# Substitutions at the interface between a minibinder and a bacterial transporter

A helix-borne tryptophan was the most distinctive residue of the site, set among a few nonpolar side chains, several lysines and an arginine. The target was a transporter from Pseudomonadota, possibly represented by only one domain, and the binder was a 93-residue miniprotein. All structures and binding effects described here came from computation rather than measurement.

Target sequence: MTEKAANTSATQKASPTAKDPMHGMTLEMILIQLEQQFGWEELGRRIKIKCFTDNPSVASSLKFLRRTPWARQKVEALYIRSQRSPRKA

Starting binder sequence: QSPYFNLEELYEEAAADNFAVPEGPFPDLEENEAVKALYQEDGKIYIGVAIKKEGEPITIYGREEVKSLEDFKKKKDKIIKLYEELKKKYGLQ

The two are predicted to dock like this:
């Protein structure tokens, strides 16, 4: 929901503020890291979108997330939460 | 009864069946691609199958207004079936 943070995608790394919780990462980089941390099965449990459970791949999920800002926001929120807590089983 | 529904629940239900939920007019499609979509137009919510045939503008098939989450649940299977039929008919992905 936090559209005020949408401006961070244009922010360059020359801006050293800690106010950018995505640290300049693209959606693709976020998704790859989340998949490596959780795996598709756990991602699908946390975020109920079919692309994470039905023949999942980074490419297909990126297509869906880019077309579905609501779902993209959920993925970005999970990434932010994962930065504050160590990965768990 | 209430024509106003929780968009969060509607979007969750749509995403659970792989409906794209764009902000704005239409999703970006690649040539020869089909996408199920739940989208807004003129303050109303619609569902349909968006198809981009080579060299043609995007066309929406099976367009229906969705007036509530319950209305979406009643109508979504028709759109899912149409999506599968059109993909087979035109050899789309």
């Amino acid at each position: 929901m936090t559209e005020k943070a949408a401006n961070t995608s244009a922010t360059q790394k020359a801006s050293p503020t800690a106010k950018d919780p995505m640290h300049g990462m693209t959606l693709e980089m976020i998704l790859i890291q989340l998949e490596q941390q959780f795996g598709w099965e756990e991602l699908g449990r946390r975020i109920k979108i079919k692309c994470f459970t039905d023949n999942p791949s980074v490419a297909s999920s990126l297509k869906f997330l880019r077309r579905t800002p609501w779902a993209r926001q959920k993925v970005e929120a999970l990434y932010i939460r994962s930065q504050r807590s160590p990965r768990k089983a | 009864q209430s024509p106003y529904f929780n968009l969060e629940e509607l979007y969750e239900e749509a995403a659970a069946d792989n409906f794209a939920v764009p902000e704005g007019p239409f999703p970006d499609l690649e040539e020869n691609e089909a996408v199920k979509a739940l989208y807004q137009e003129d303050g109303k919510i619609y569902i349909g199958v968006a198809i981009k045939k080579e060299g043609e503008p995007i066309t929406i098939y099976g367009r229906e207004e969705v007036k509530s989450l319950e209305d979406f649940k009643k109508k979504k299977d028709k759109i899912i079936k149409l999506y599968e039929e059109l993909k087979k008919k035109y050899g789309l992905q």

In the starting model, the binder's first helix laid E8, Y11, E12 and A15 against target W70. The following loop ran past target R67, T68 and P69. Binder E30 then paired with target K63, and binder E33, on the first strand, with target K63 and R67. Each binder mutant was built on and compared with the baseline, meaning the best design at that point.

## The loop beside target R67, T68 and P69

Carrying A20V + P22Y, the binder was predicted to attach to the target far less firmly. Binder A20 had only grazed target F64, R67 and T68, and binder P22 had brushed target R67 and P69. The mutant could not be placed reliably on the target. Larger side chains or the loss of proline's rigidity may have disturbed the loop, but this pair did not separate the possibilities.

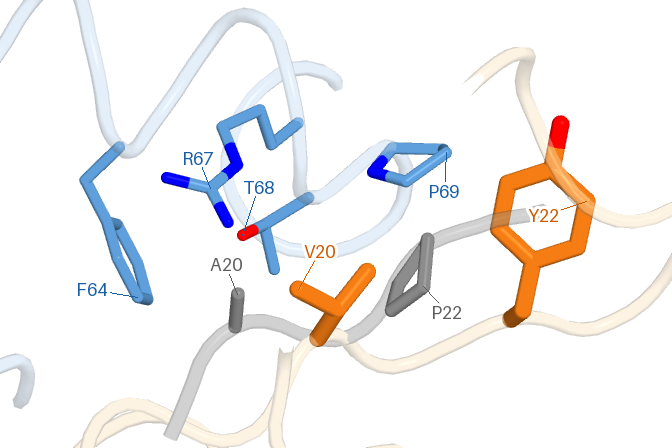
Binder substitutions A20V + P22Y near target F64, R67, T68 and P69, with old side chains in gray, new ones in orange and target residues in blue. The close-ups each come from a single predicted structure, whose polar contacts are dashed; the description keeps to bonds found in a majority of the models.

For E23P + L29R, modelled binding showed a large loss relative to the baseline. Binder E23 had rested against target P69, while binder L29 lay at the fringe of target R67, and no dependable complex emerged after the change. Proline could have strained the loop, or arginine could have been repelled by this basic surface.

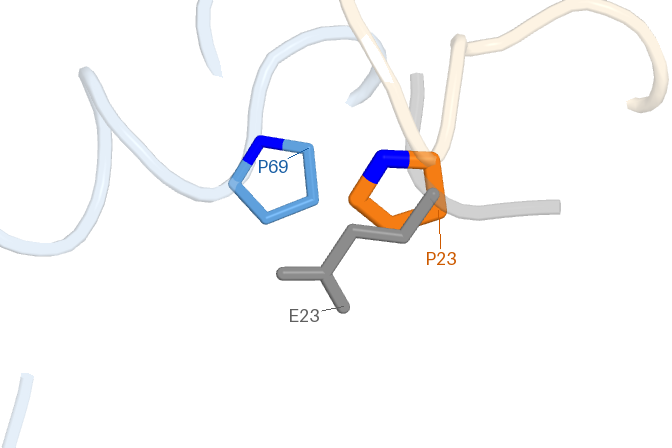
Binder E23P beside target P69, with the mutant overlaid on the baseline pose.

Incorporating V21I was predicted to boost affinity greatly, and this mutant became the baseline. Like valine, isoleucine lay against target T68 and formed a backbone hydrogen bond with it. The unchanged contacts did not explain the size of the gain, although the extra methylene group plausibly filled space better while preserving a β-branched shape.

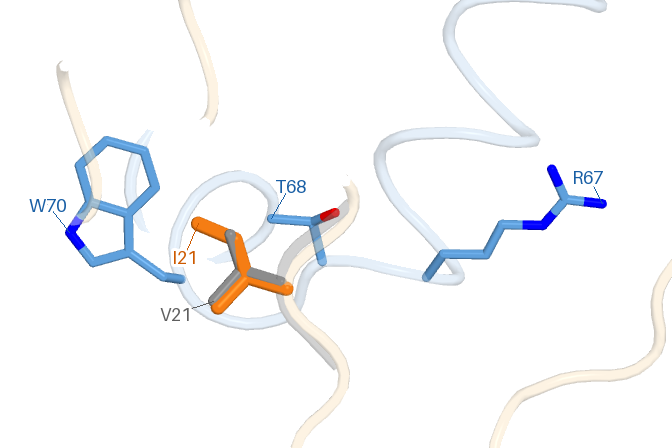
Binder V21I with target R67, T68 and W70.

## The first helix, the loop and the acidic patch

Under A15V + E30D, the computed interface became stronger, and both substitutions were carried forward. Binder V15, in the first helix, kept alanine's contacts with target I49, F64 and W70 and its main-chain hydrogen bond to the backbone of target K50. Binder D30, in the loop, retained the salt bridge to target K63. Valine may have filled the hydrophobic patch more fully, or the shorter acid may have sat better, but neither was tested alone.

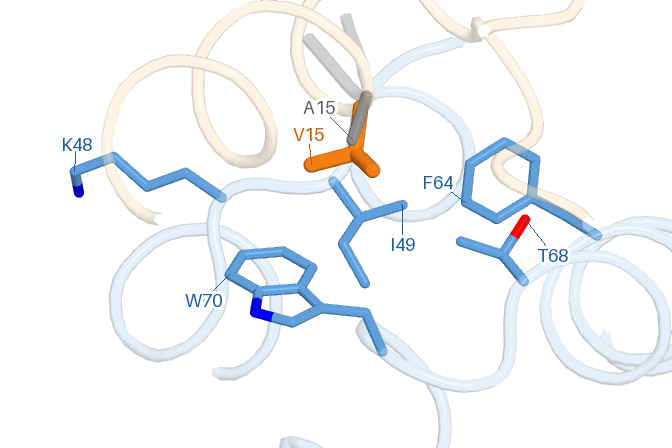
Binder A15V among target K48, I49, F64, T68 and W70.

With E33Y, the binder was expected to hold the target much less firmly. The strand glutamate had formed salt bridges with target K63 and R67, whereas the tyrosine mutant had no well-defined binding mode. A bulky, neutral ring presumably could not stand in for a carboxylate between these positive charges.

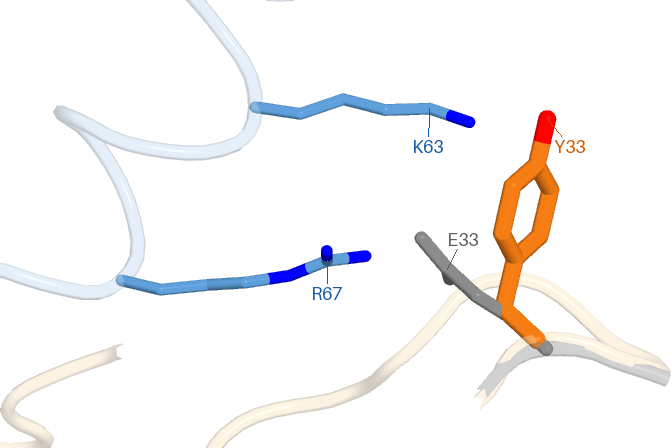
Binder E33Y near target K63 and R67, superimposed on the baseline pose.

Predicted binding of the N18G mutant showed a gain over the baseline, so glycine was kept. Binder N18, in the loop, had leaned on target K50, while G18 made only glancing contact with target K50 and F64. Reduced contact did not account for the improvement. Glycine may instead have allowed a more relaxed turn out of the helix.

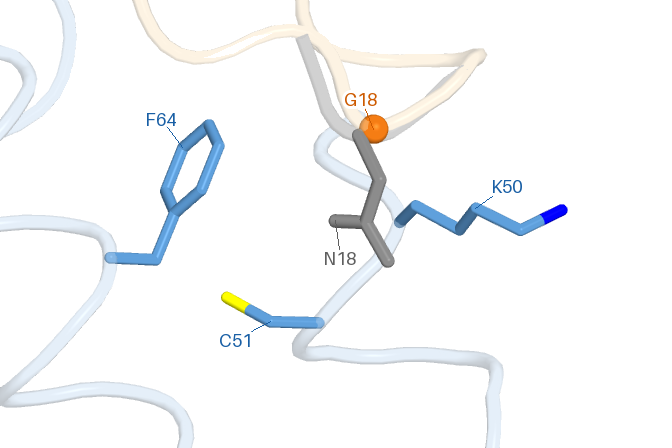
Binder N18G with target K50, C51 and F64.

Introducing Y11I + E23L sharply reduced the predicted affinity. Binder Y11, in the helix, had lain against target W70, and binder E23 against target P69. The mutant's position on the target was too uncertain to assign new contacts. Loss of aromatic packing was one possible cause, and loss of a negative charge near a basic site was another.

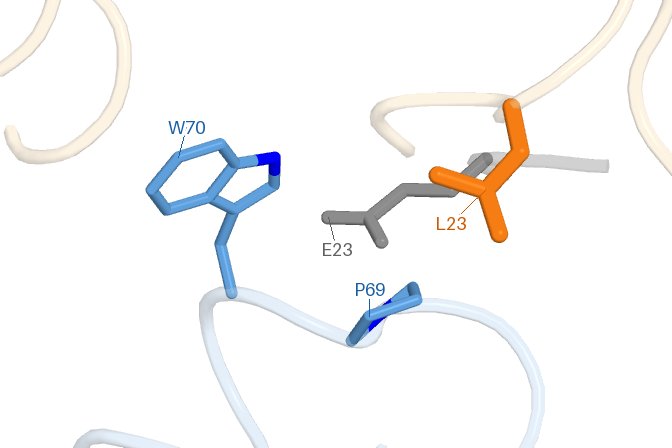
Binder E23L beside target P69 and W70.

Under E12L, the modelled interface became neither appreciably stronger nor weaker, and the baseline kept E12. Both glutamate and leucine at this helix position contacted target W70. The aliphatic part of glutamate may already have supplied what packing the indole ring could use there.

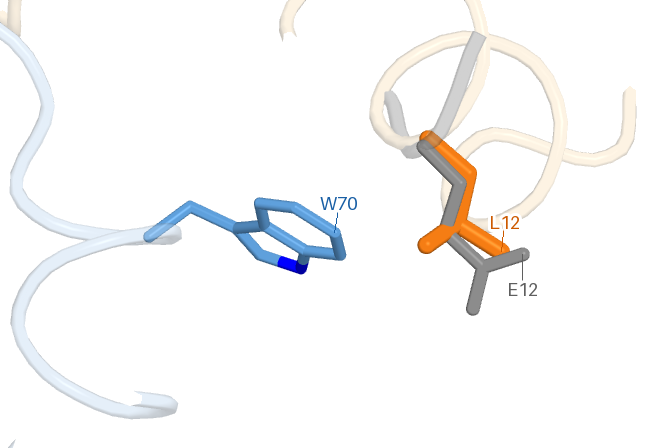
Binder E12L next to target W70.

## The surface facing target K63 and R67

Bearing P22R, the binder was predicted to attach far more weakly. Binder P22 had only skimmed target R67 in the baseline, yet its replacement left no credible bound arrangement. This suggested that proline mattered through loop shape, although repulsion between the new arginine and target R67 could also have contributed.

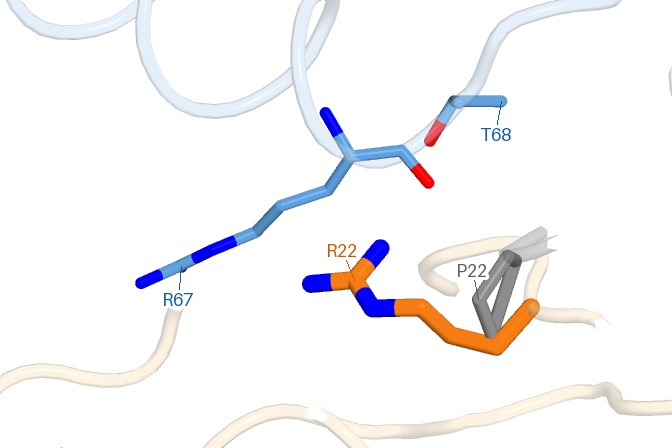
Binder P22R near target R67 and T68, overlaid on the baseline pose.

When binding was computed for D30G + E33N, the result was a large loss against the baseline. Binder D30 had been paired with target K63, and binder E33 with target K63 and R67. Without these acids, the binder found no reliable placement. Lost charge complementarity was the likely reason, though the share of each substitution remained unresolved.

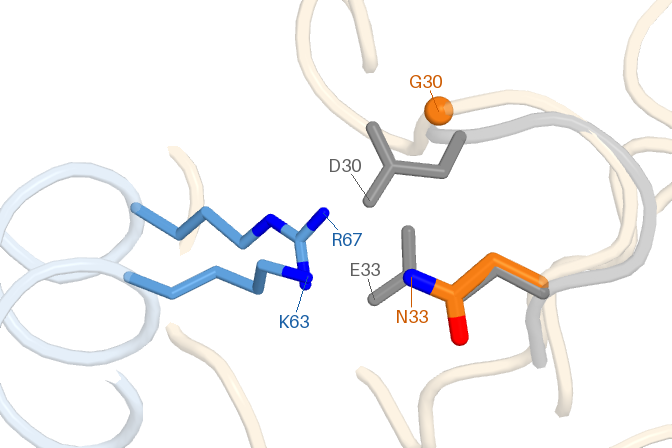
Binder D30G + E33N with target K63 and R67, shown in the baseline pose.

Incorporating D30N alone also cut the predicted affinity steeply. Aspartate had formed a salt bridge with target K63, and the asparagine mutant gave no trustworthy complex. Because the amide is nearly the same size as the acid, and because glutamate had also supported the salt bridge, negative charge appeared to be the important property at binder position 30.

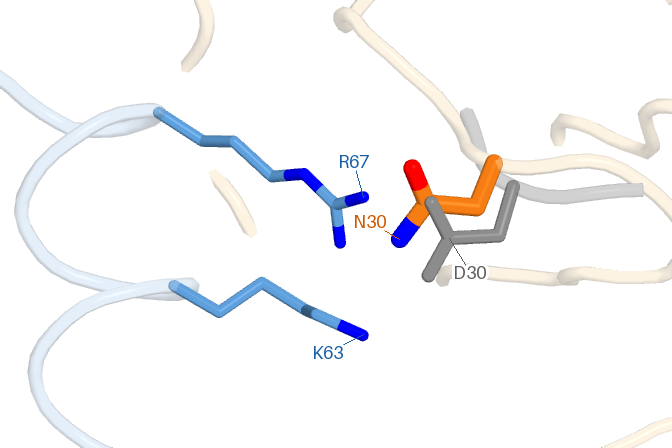
Binder D30N near target K63 and R67, superimposed on the baseline pose.

## The helix end and the adjoining loop

With A20T, the computed interface stayed about as strong as before, and the substitution was not retained. Alanine's marginal contacts with target F64, R67 and T68 gave way to closer packing of threonine against target R67. This loop position seemed to tolerate a small polar branch without profiting from the closer contact.

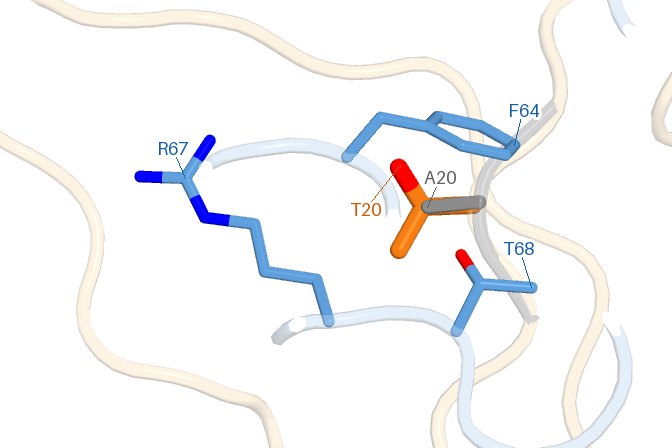
Binder A20T with target F64, R67 and T68.

Carrying A16K, the binder was expected to attach with roughly equal firmness, which left the baseline unchanged. Binder A16, in the first helix, had lightly touched target K48, I49 and K50, whereas lysine lay along target K48. Any benefit from the longer chain may have been offset by bringing like charges together.

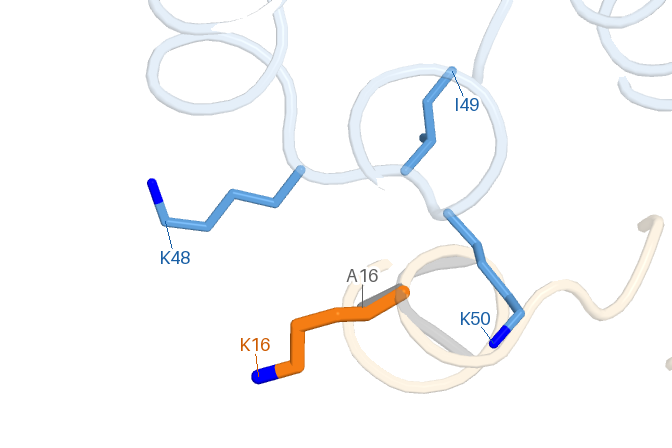
Binder A16K beside target K48, I49 and K50.

For P22Y on its own, modelled binding fell far below the baseline. Tyrosine pressed against target R67, which proline had scarcely reached, but binder I21 lost its backbone hydrogen bond to target T68 and binder E23 lost its packing against target P69. The local contact apparently came at the expense of the loop's fit, consistent with a shaping role for proline.

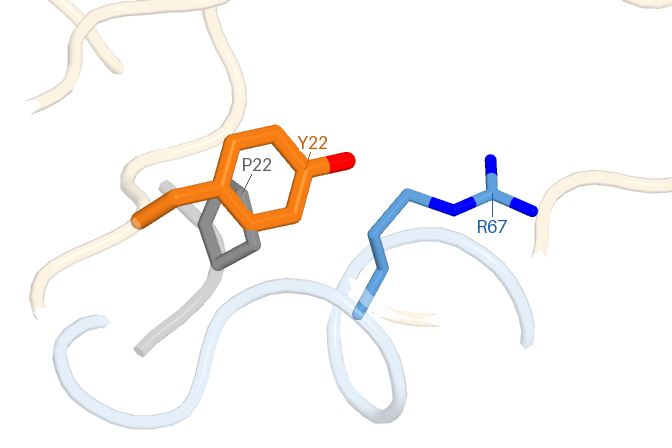
Binder P22Y next to target R67.

Introducing V15A + I21P greatly lowered the expected affinity. Binder V15 had nestled against target I49, F64 and W70 while bonding to the backbone of target K50, and binder I21 had engaged target T68. The mutant could not be positioned with any certainty. Alanine had supported the same helix contacts in the starting design, so suspicion fell more on proline, which restricts the backbone and lacks an amide hydrogen. Its effect, however, was not isolated.

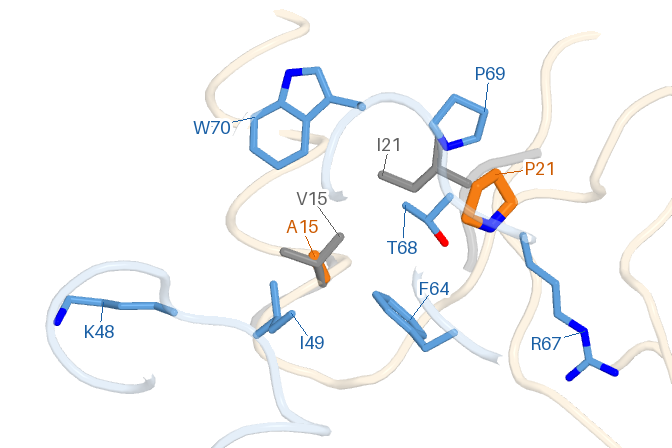
Binder V15A + I21P overlaid on the baseline pose, with target residues including I49, F64, T68 and W70.

## The first strand

Under E33Y, now made in a baseline that included N18G, the predicted interface again became far weaker. The salt bridges from binder E33 to target K63 and R67 were no longer possible, and no convincing bound structure emerged. The glycine in the loop evidently did not make tyrosine acceptable here.

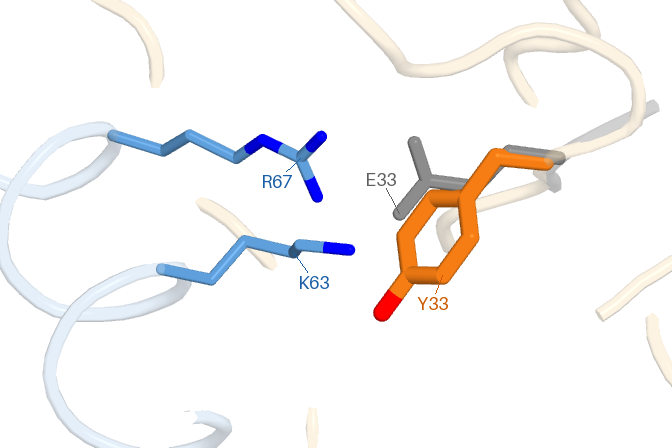
Binder E33Y with target K63 and R67, laid onto the baseline pose.

## The interface as a whole

The best design carried A15V + N18G + V21I + E30D. It was predicted to bind far better than the starting design, and its interface was modelled with confidence.

Final binder sequence: QSPYFNLEELYEEAVADGFAIPEGPFPDLDENEAVKALYQEDGKIYIGVAIKKEGEPITIYGREEVKSLEDFKKKKDKIIKLYEELKKKYGLQ

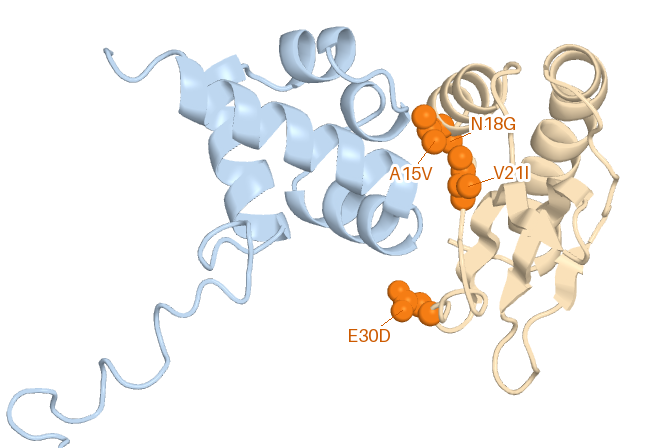
The whole final complex, with the target in pale blue, the binder in pale orange and side chains that differ from the start as orange spheres.

Around the target's nonpolar residues, the predictions favored modest increases in hydrophobic bulk. The clearest case was isoleucine at binder position 21, against target T68. Valine at binder position 15, against target I49, F64 and W70, was favored only in a pairing with E30D. Binder Y11 and E12 also covered target W70, with leucine an equal alternative at position 12. Binder E8 hydrogen-bonded to target W70 and paired with target K74, and binder P27 and D28 held target R67, but these positions were never varied.

Opposite target K63 and R67, the predictions favored acidic side chains at binder positions 30 and 33. Within the loop they favored glycine at position 18 and proline at position 22, despite their slight contact with the target, whereas extra contact from binder positions 16 and 20 brought no clear benefit. They argued against neutralizing either acid or replacing binder P22 with a large residue. On the less direct evidence of paired substitutions, they also advised against proline at binder positions 21 or 23, arginine at position 29, and exchanging binder Y11 and E23 for aliphatic residues.